Point mutations in an antibody Fv designed against a halobacterial output domain

The target was the Halobacterial output domain-containing protein from Halobacteriales.

Target sequence: MSISTDLIYRLAEKTSKDPSDLPPLADVVDPTVLERVVESADDSVDLDFRYLDHEVTVSGDGTVRVNERHE

Starting Fv: VH: QVQLKQSGAELVRPGASVKLSCKASGYNFTESEINWLKKRPGQGLEWIARIIPKYDSTYYNENFKDKATLTAEKSSSNVYMQLSSLTSEDSAVYFCARNGFDPGYYQFIDMDVWGTGTTVTVSS VL: DIVMTQSQKFMSTSGGDRVSITCKTSQNIGSSVAWFQQKPGQSPKLLIYSASTRYTGVSDRFTGSGSGTEFIFTISYAQSEDLADYFCHQYYSTPKTFGAGTKLELK

The two are predicted to dock like this:
Amino acid sequence: MSISTDLIYRLAEKTSKDPSDLPPLADVVDPTVLERVVESADDSVDLDFRYLDHEVTVSGDGTVRVNERHE
Amino acid sequence: QVQLKQSGAELVRPGASVKLSCKASGYNFTESEINWLKKRPGQGLEWIARIIPKYDSTYYNENFKDKATLTAEKSSSNVYMQLSSLTSEDSAVYFCARNGFDPGYYQFIDMDVWGTGTTVTVSS
Amino acid sequence: DIVMTQSQKFMSTSGGDRVSITCKTSQNIGSSVAWFQQKPGQSPKLLIYSASTRYTGVSDRFTGSGSGTEFIFTISYAQSEDLADYFCHQYYSTPKTFGAGTKLELK
Repeated sequence: MSISTDLIYRLAEKTSKDPSDLPPLADVVDPTVLERVVESADDSVDLDFRYLDHEVTVSGDGTVRVNERHE
Repeated sequence: QVQLKQSGAELVRPGASVKLSCKASGYNFTESEINWLKKRPGQGLEWIARIIPKYDSTYYNENFKDKATLTAEKSSSNVYMQLSSLTSEDSAVYFCARNGFDPGYYQFIDMDVWGTGTTVTVSS
Repeated sequence: DIVMTQSQKFMSTSGGDRVSITCKTSQNIGSSVAWFQQKPGQSPKLLIYSASTRYTGVSDRFTGSGSGTEFIFTISYAQSEDLADYFCHQYYSTPKTFGAGTKLELK
């Protein structure tokens, strides 16, 4: 199961947007760093980044959390 | 290369059902979406629905929710659209089109590759 | 539903000229517009998405511009291979909708 598409679909759901209307995720996070975090399979490793109005956390176990971003 | 191959032309009677297929190849089937579209002569394209094979999730244009049913078969990389209770208004060319995922930018691109189209003719 | 209006059903070219096609939308859709080319007997091909981004492999003779409610598709140096139907598409909201198309013809 690809972590990259899971993240896009979760962001689309949270923002009520079509996935094709979301800006490229690569503008805010390096895709290779994201993949290496997930490949670690280590749930103590987290990658946090901001995307539009949301705080996104990806854990090494593949868990994706999306929370509304604070100013 | 990325291809969507659609099933052949259909000639059907009013009141019948038909099941159209769209076979994907050349990419990871579960990392994209498939749309279905209707084209009648002299009219613009109409979006019918989309399916997300990864989650087996479907989203319908309200005008088609009682007409079309989308399914996917991951093992064969096929998407199907069943059209029910056919009338002459259903005579059209039907396209499948994918929303491809660009891993270089982590972005979906809407309807970036289209199938060859399937002509459905409902005899009146 | 978001209405996509292409006011010109036909456009003519004598070759080598600039051709521009306008698509107006019934509401602000940001930059969520794509442009397609369809030649007779062929499937549509994506040329431009996000209003101005060229799809991979698309000639730089094709450009897009605009935002909000008005979008322009331009062929900078029209060639005989560009004779086709061109239509806009919005993916801002469901149901996804399309312009009726503009057919580029030889004068």

All structures and effects on binding described here were computed predictions, and none was measured at the bench.

The first trial changed H:Glu33 to Leu and H:Phe108 to Leu (H: and L: mark the sequentially numbered heavy and light chains; unprefixed residues are the target's). The glutamate had hydrogen-bonded to Tyr9 near the like-charged Asp18, and the phenylalanine had covered Thr5, Ile8, Tyr9, Pro19 and Ser20. Predicted affinity rose, and this variant became the parent, the running best on which further mutations were made. Both leucines contacted Pro19, H:Leu108 also met Ile8, and H:Leu33 made a backbone hydrogen bond to Tyr9. Relief of charge repulsion may have helped, although neither mutation was tested alone.

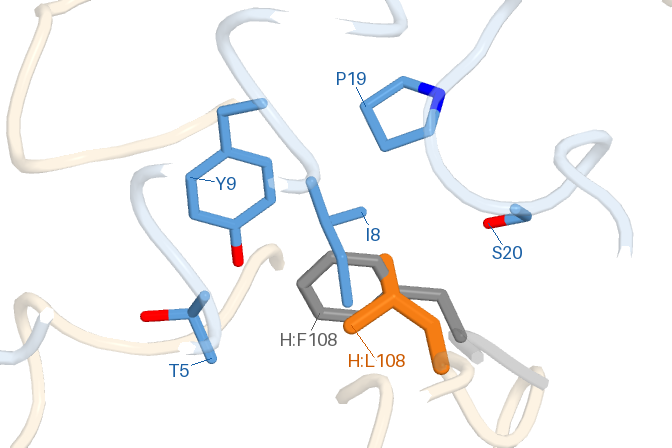
H:Phe108 to Leu near Ile8, Tyr9 and Pro19, with the old side chain gray, the new one orange and target residues blue. Here and below, any dashes link polar atoms that lie close in one sampled model; only those that persist from model to model count as bonds in the text.

Trial 2 mutated H:Phe101, which lay against Ser4, Thr5 and Ile8, to Val. Predicted affinity fell steeply. Valine only grazed Thr5, and H:Tyr106 lost its backbone hydrogen bond with Leu25. The smaller side chain probably could not span this helical surface.

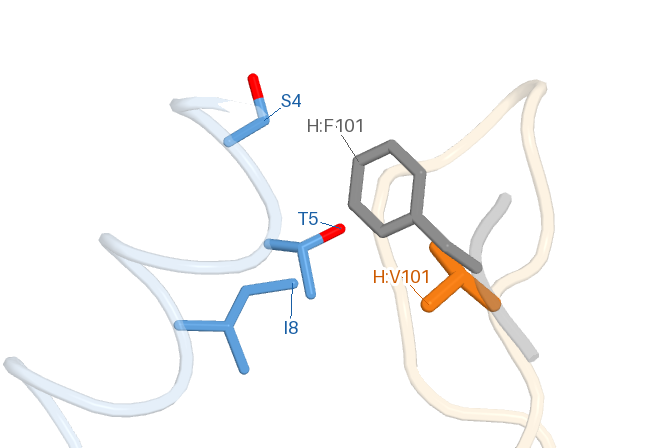
H:Phe101 to Val beside Ser4, Thr5 and Ile8.

In trial 3, H:Leu108 to Asp replaced a CDR-H3 contact with Ile8 and Pro19. The mutation was expected to reduce affinity. Aspartate instead touched and hydrogen-bonded to Tyr9, which apparently did not repay the cost of placing a charge beside nonpolar residues.

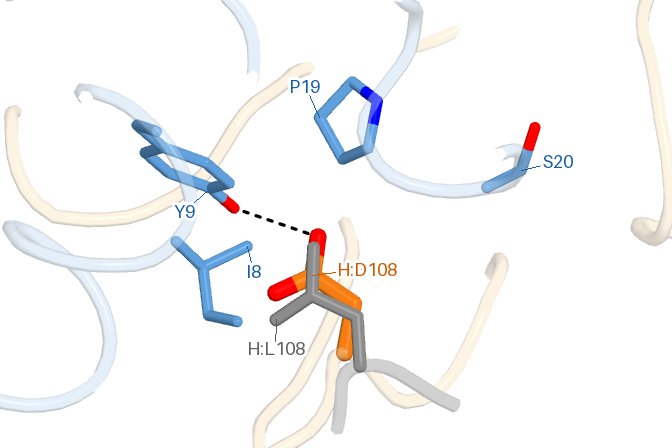
H:Leu108 to Asp among Ile8, Tyr9, Pro19 and Ser20.

Trial 4 combined H:Ile52 to Met with L:Tyr91 to Thr. The isoleucine had rested on Tyr9, while the tyrosine had skimmed Ser20 and Asp21. Predicted affinity was essentially unchanged, and the parent was retained. Methionine reached both Tyr9 and Pro19 and threonine remained peripheral, suggesting that both were tolerated.

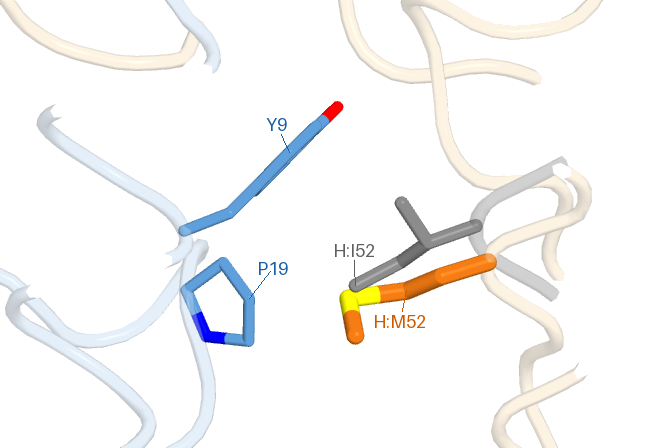
H:Ile52 to Met with Tyr9 and Pro19.

Trial 5 changed H:Glu31 to Thr in CDR-H1, where glutamate had contacted Ser2 and made a backbone hydrogen bond to Tyr9. This was expected to enhance affinity and was carried forward. Threonine kept only the Tyr9 bond, and H:Leu33 lost its own. The contacts did not explain the gain, though removing a negative charge may have suited this acidic target.

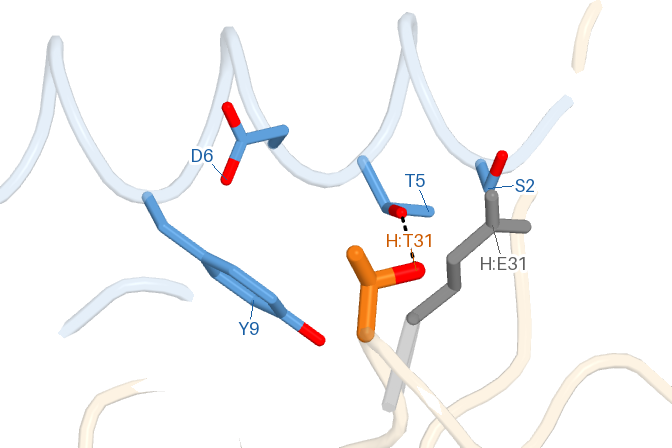
H:Glu31 to Thr near Ser2, Thr5, Asp6 and Tyr9.

Trial 6 paired H:Leu108 to Ile, at the Ile8 and Pro19 contact, with L:Ser93 to Asn, at a marginal contact with Asp21. A large fall in predicted affinity followed. Isoleucine additionally touched Tyr9 and Ser20, and asparagine stayed marginal, but H:Ile52 shifted from Tyr9 to Pro19 and H:Tyr105 lost Pro24. Branching near the backbone may have disturbed neighboring side chains, although the two mutations were not separated.

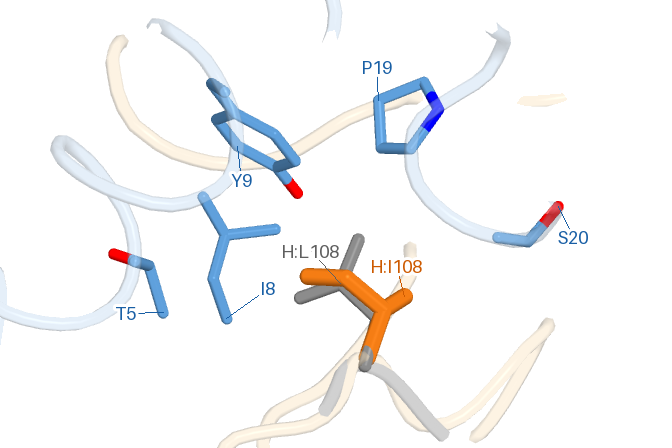
H:Leu108 to Ile among Ile8, Tyr9, Pro19 and Ser20.

Trial 7 introduced H:Tyr105 to Leu, H:Tyr106 to Ile and L:Thr94 to Ala. H:Tyr105 had lain on Pro24 and paired its backbone with Leu25 and Ala26. H:Tyr106 had contacted Ser4, Leu25, Pro31, Leu34 and Glu35, hydrogen-bonding to Ser4 and the Leu25 backbone, while L:Thr94 had touched Asp18. Predicted affinity rose, making the triple mutant the parent. The backbone pairing survived, with leucine on Pro24 and isoleucine on Leu25 and Pro31; alanine merely brushed Asp21. Elsewhere, H:Ile52 gained Pro19 and H:Asn99 bonded to Ser20, while H:Tyr55 lost its bond to Asp6. Aliphatic side chains thus seemed sufficient in this stretch of CDR-H3, though no single mutation could be credited.

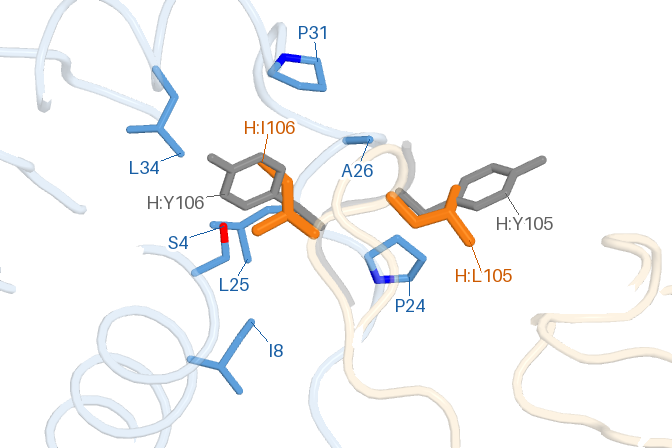
H:Tyr105 to Leu and H:Tyr106 to Ile near Pro24, Leu25, Ala26 and Pro31.

In trial 8, H:Ile106, seated against Leu25 and Pro31, was mutated to Thr. Predicted affinity fell. Threonine preserved the Leu25 contact and backbone bond but lost Pro31, suggesting that this patch needed a larger nonpolar group.

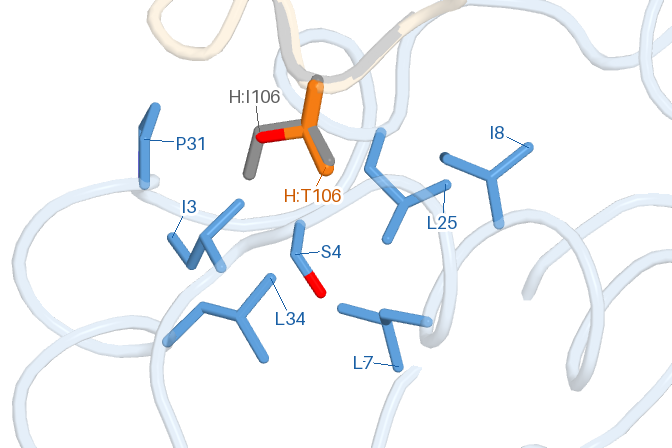
H:Ile106 to Thr near Leu25, Pro31 and Leu34.

Trial 9 changed H:Arg50, the CDR-H2 salt-bridge partner of Asp18, to Thr. This was expected to reduce affinity greatly. Threonine made no stable target contact, and new contacts from H:Tyr59 to Asp18 and Pro19 apparently could not replace the charge pair.

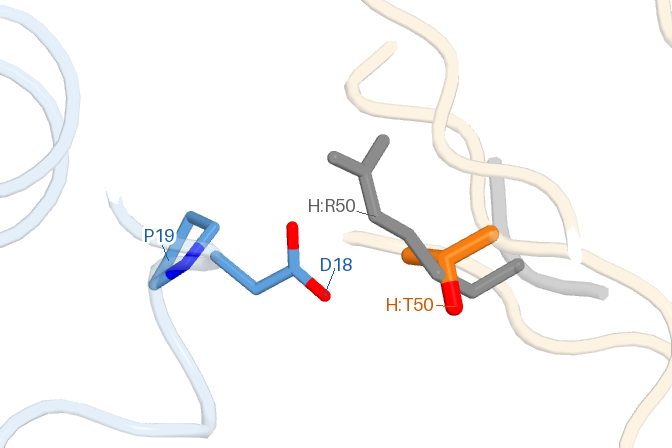
H:Arg50 to Thr with Asp18 and Pro19.

Trial 10 combined H:Tyr55 to Phe, H:Tyr59 to Trp and H:Gln107 to Trp. H:Tyr55 had leaned on Tyr9, H:Tyr59 had grazed Asp18, and H:Gln107 had bonded to the Leu22 backbone while lying along Pro23 and Pro24. Predicted affinity fell sharply, and no reliable binding pose emerged. Tryptophan may have been too bulky for the glutamine's site, but the cause could not be assigned.

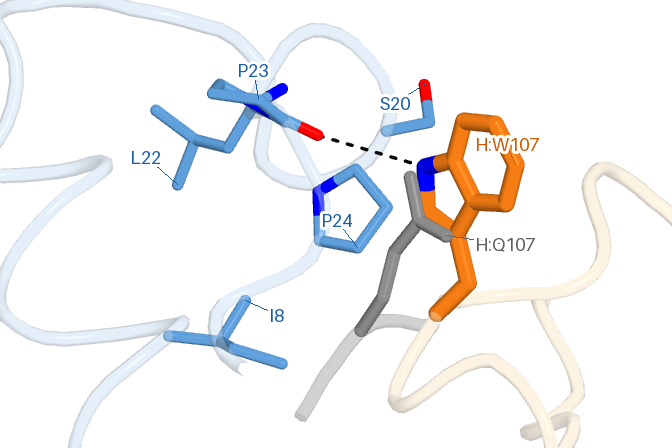
H:Gln107 to Trp near Leu22, Pro23 and Pro24.

Trial 11 mutated L:Lys96, a CDR-L3 residue hydrogen-bonded to Ser20, to Ile. The predicted loss of affinity was large. Isoleucine had no lasting contact with the target, so losing the bond, and perhaps a positive charge near Asp18, was the likely reason.

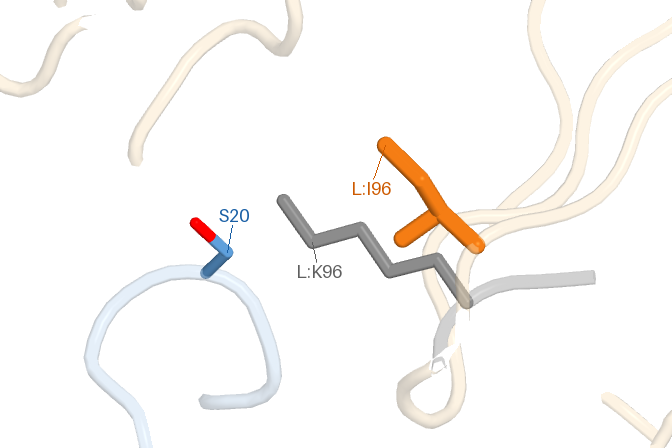
L:Lys96 to Ile with Ser20.

In trial 12, H:Arg50 to His and H:Lys54 to Tyr replaced the salt-bridge partners of Asp18 and Asp6, respectively. Together they were expected to reduce affinity. Histidine hydrogen-bonded to Asp18, whereas tyrosine found no consistent partner. The remaining bond may explain why the loss was milder than with H:Thr50.

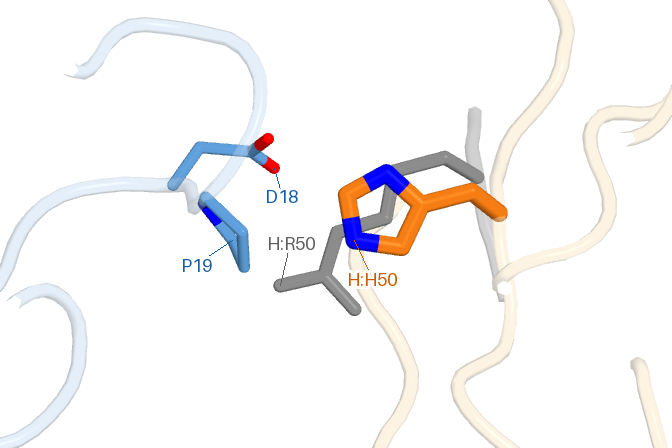
H:Arg50 to His with Asp18 and Pro19.

Trial 13 changed H:Tyr55 to Lys, H:Asn99 to Gln and H:Phe101 to Val. The original residues had, respectively, contacted Tyr9, hydrogen-bonded to Ser20, and covered Ser4 and Ile8. Predicted affinity fell far below the parent's, and the complex could not be modelled with confidence. The valine, already damaging alone in an earlier parent, probably contributed.

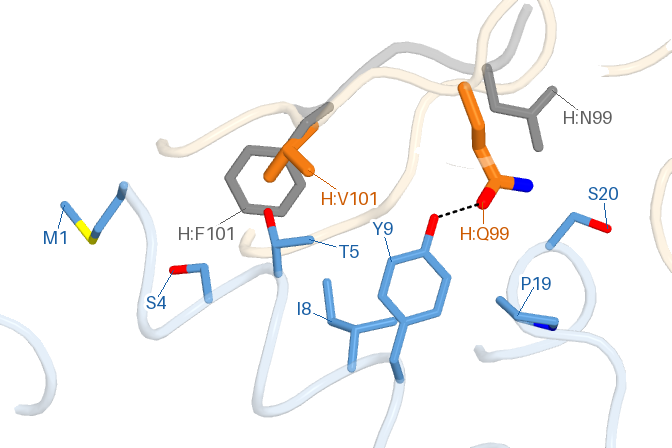
H:Phe101 to Val and H:Asn99 to Gln near Ser4, Ile8 and Ser20.

Trial 14 mutated H:Ile52, which sat against Tyr9 and Pro19, to Phe. A marked reduction in affinity was predicted. Phenylalanine kept only Tyr9, H:Tyr55 lost that residue, and H:Asn99 lost its Ser20 bond. The rigid ring probably crowded a site that had accommodated flexible methionine.

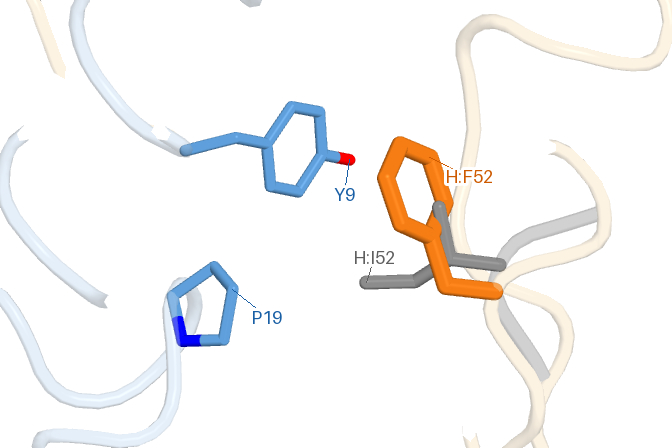
H:Ile52 to Phe with Tyr9 and Pro19.

Trial 15 paired H:Phe101 to His, at the Ser4 and Ile8 contact, with L:Tyr92 to Arg, at the fringe of Asp21. Predicted affinity dropped steeply. Histidine hydrogen-bonded to Ser4 and touched Thr5 but left Ile8, while arginine stayed peripheral. H:Ile52 also lost Pro19, and H:Gln107 lost Pro23. As with valine, leaving Ile8 may have mattered, even though H:Ile106 now reached it; a contribution from the arginine could not be excluded.

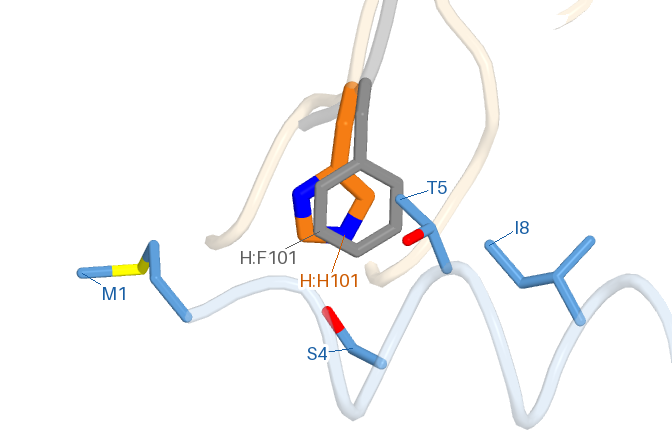
H:Phe101 to His beside Met1, Ser4, Thr5 and Ile8.

Trial 16 changed H:Leu108 to Gln and L:Ser93 to Arg. The leucine had contacted Ile8 and Pro19, and the serine had scarcely reached Asp21. The pair was expected to reduce affinity. Glutamine kept Pro19 but exchanged Ile8 for a hydrogen bond to Tyr9, and arginine remained marginal. As with aspartate, a polar group seemed a poor substitute for leucine.

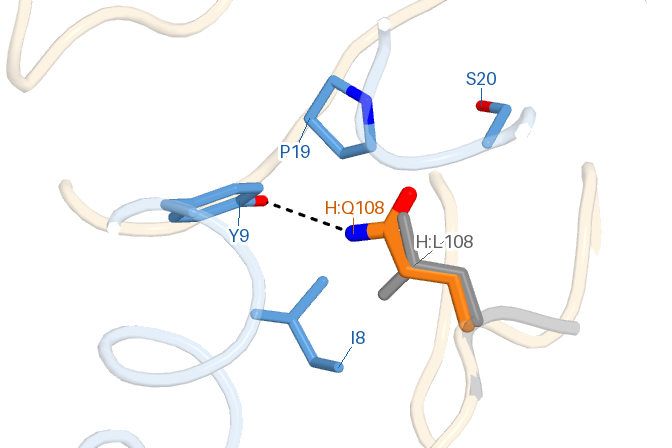
H:Leu108 to Gln among Ile8, Tyr9, Pro19 and Ser20.

The best design overall came from trial 7 and carried H:Glu31 to Thr, H:Glu33 to Leu, H:Tyr105 to Leu, H:Tyr106 to Ile, H:Phe108 to Leu and L:Thr94 to Ala. Its interface was modelled confidently, and its predicted affinity was far above that of the starting Fv.

Final Fv: VH: QVQLKQSGAELVRPGASVKLSCKASGYNFTTSLINWLKKRPGQGLEWIARIIPKYDSTYYNENFKDKATLTAEKSSSNVYMQLSSLTSEDSAVYFCARNGFDPGLIQLIDMDVWGTGTTVTVSS VL: DIVMTQSQKFMSTSGGDRVSITCKTSQNIGSSVAWFQQKPGQSPKLLIYSASTRYTGVSDRFTGSGSGTEFIFTISYAQSEDLADYFCHQYYSAPKTFGAGTKLELK

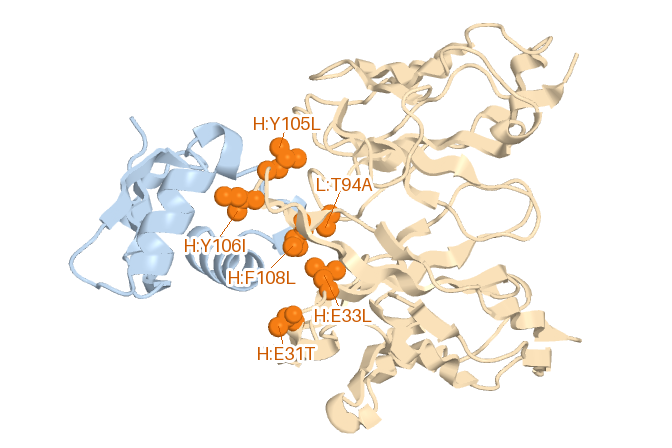
The final complex, with the target pale blue, the binder pale orange and side chains that differ from the start as orange spheres.

Overall, the predictions favored a nonpolar surface fitted to Ile8, Tyr9 and Pro19, with phenylalanine at H:101, leucine at H:108 and a nonaromatic hydrophobe such as isoleucine at H:52. Beside it, they favored backbone pairing of H:105 and H:106 with Leu25 and Ala26, and enough nonpolar bulk at H:106 to reach Pro31. The preferred polar contacts were H:Arg50 with Asp18 and L:Lys96 with Ser20, while neutral residues were preferred to glutamate at H:31 and probably H:33. Support for keeping H:Lys54, H:Tyr55, H:Asn99 and H:Gln107 came only from combined mutations. The predictions disfavored removing positive charges from the interface, shrinking H:101, placing polar groups at H:106 or H:108, and adding a ring at H:52 or, less certainly, branching near the backbone at H:108.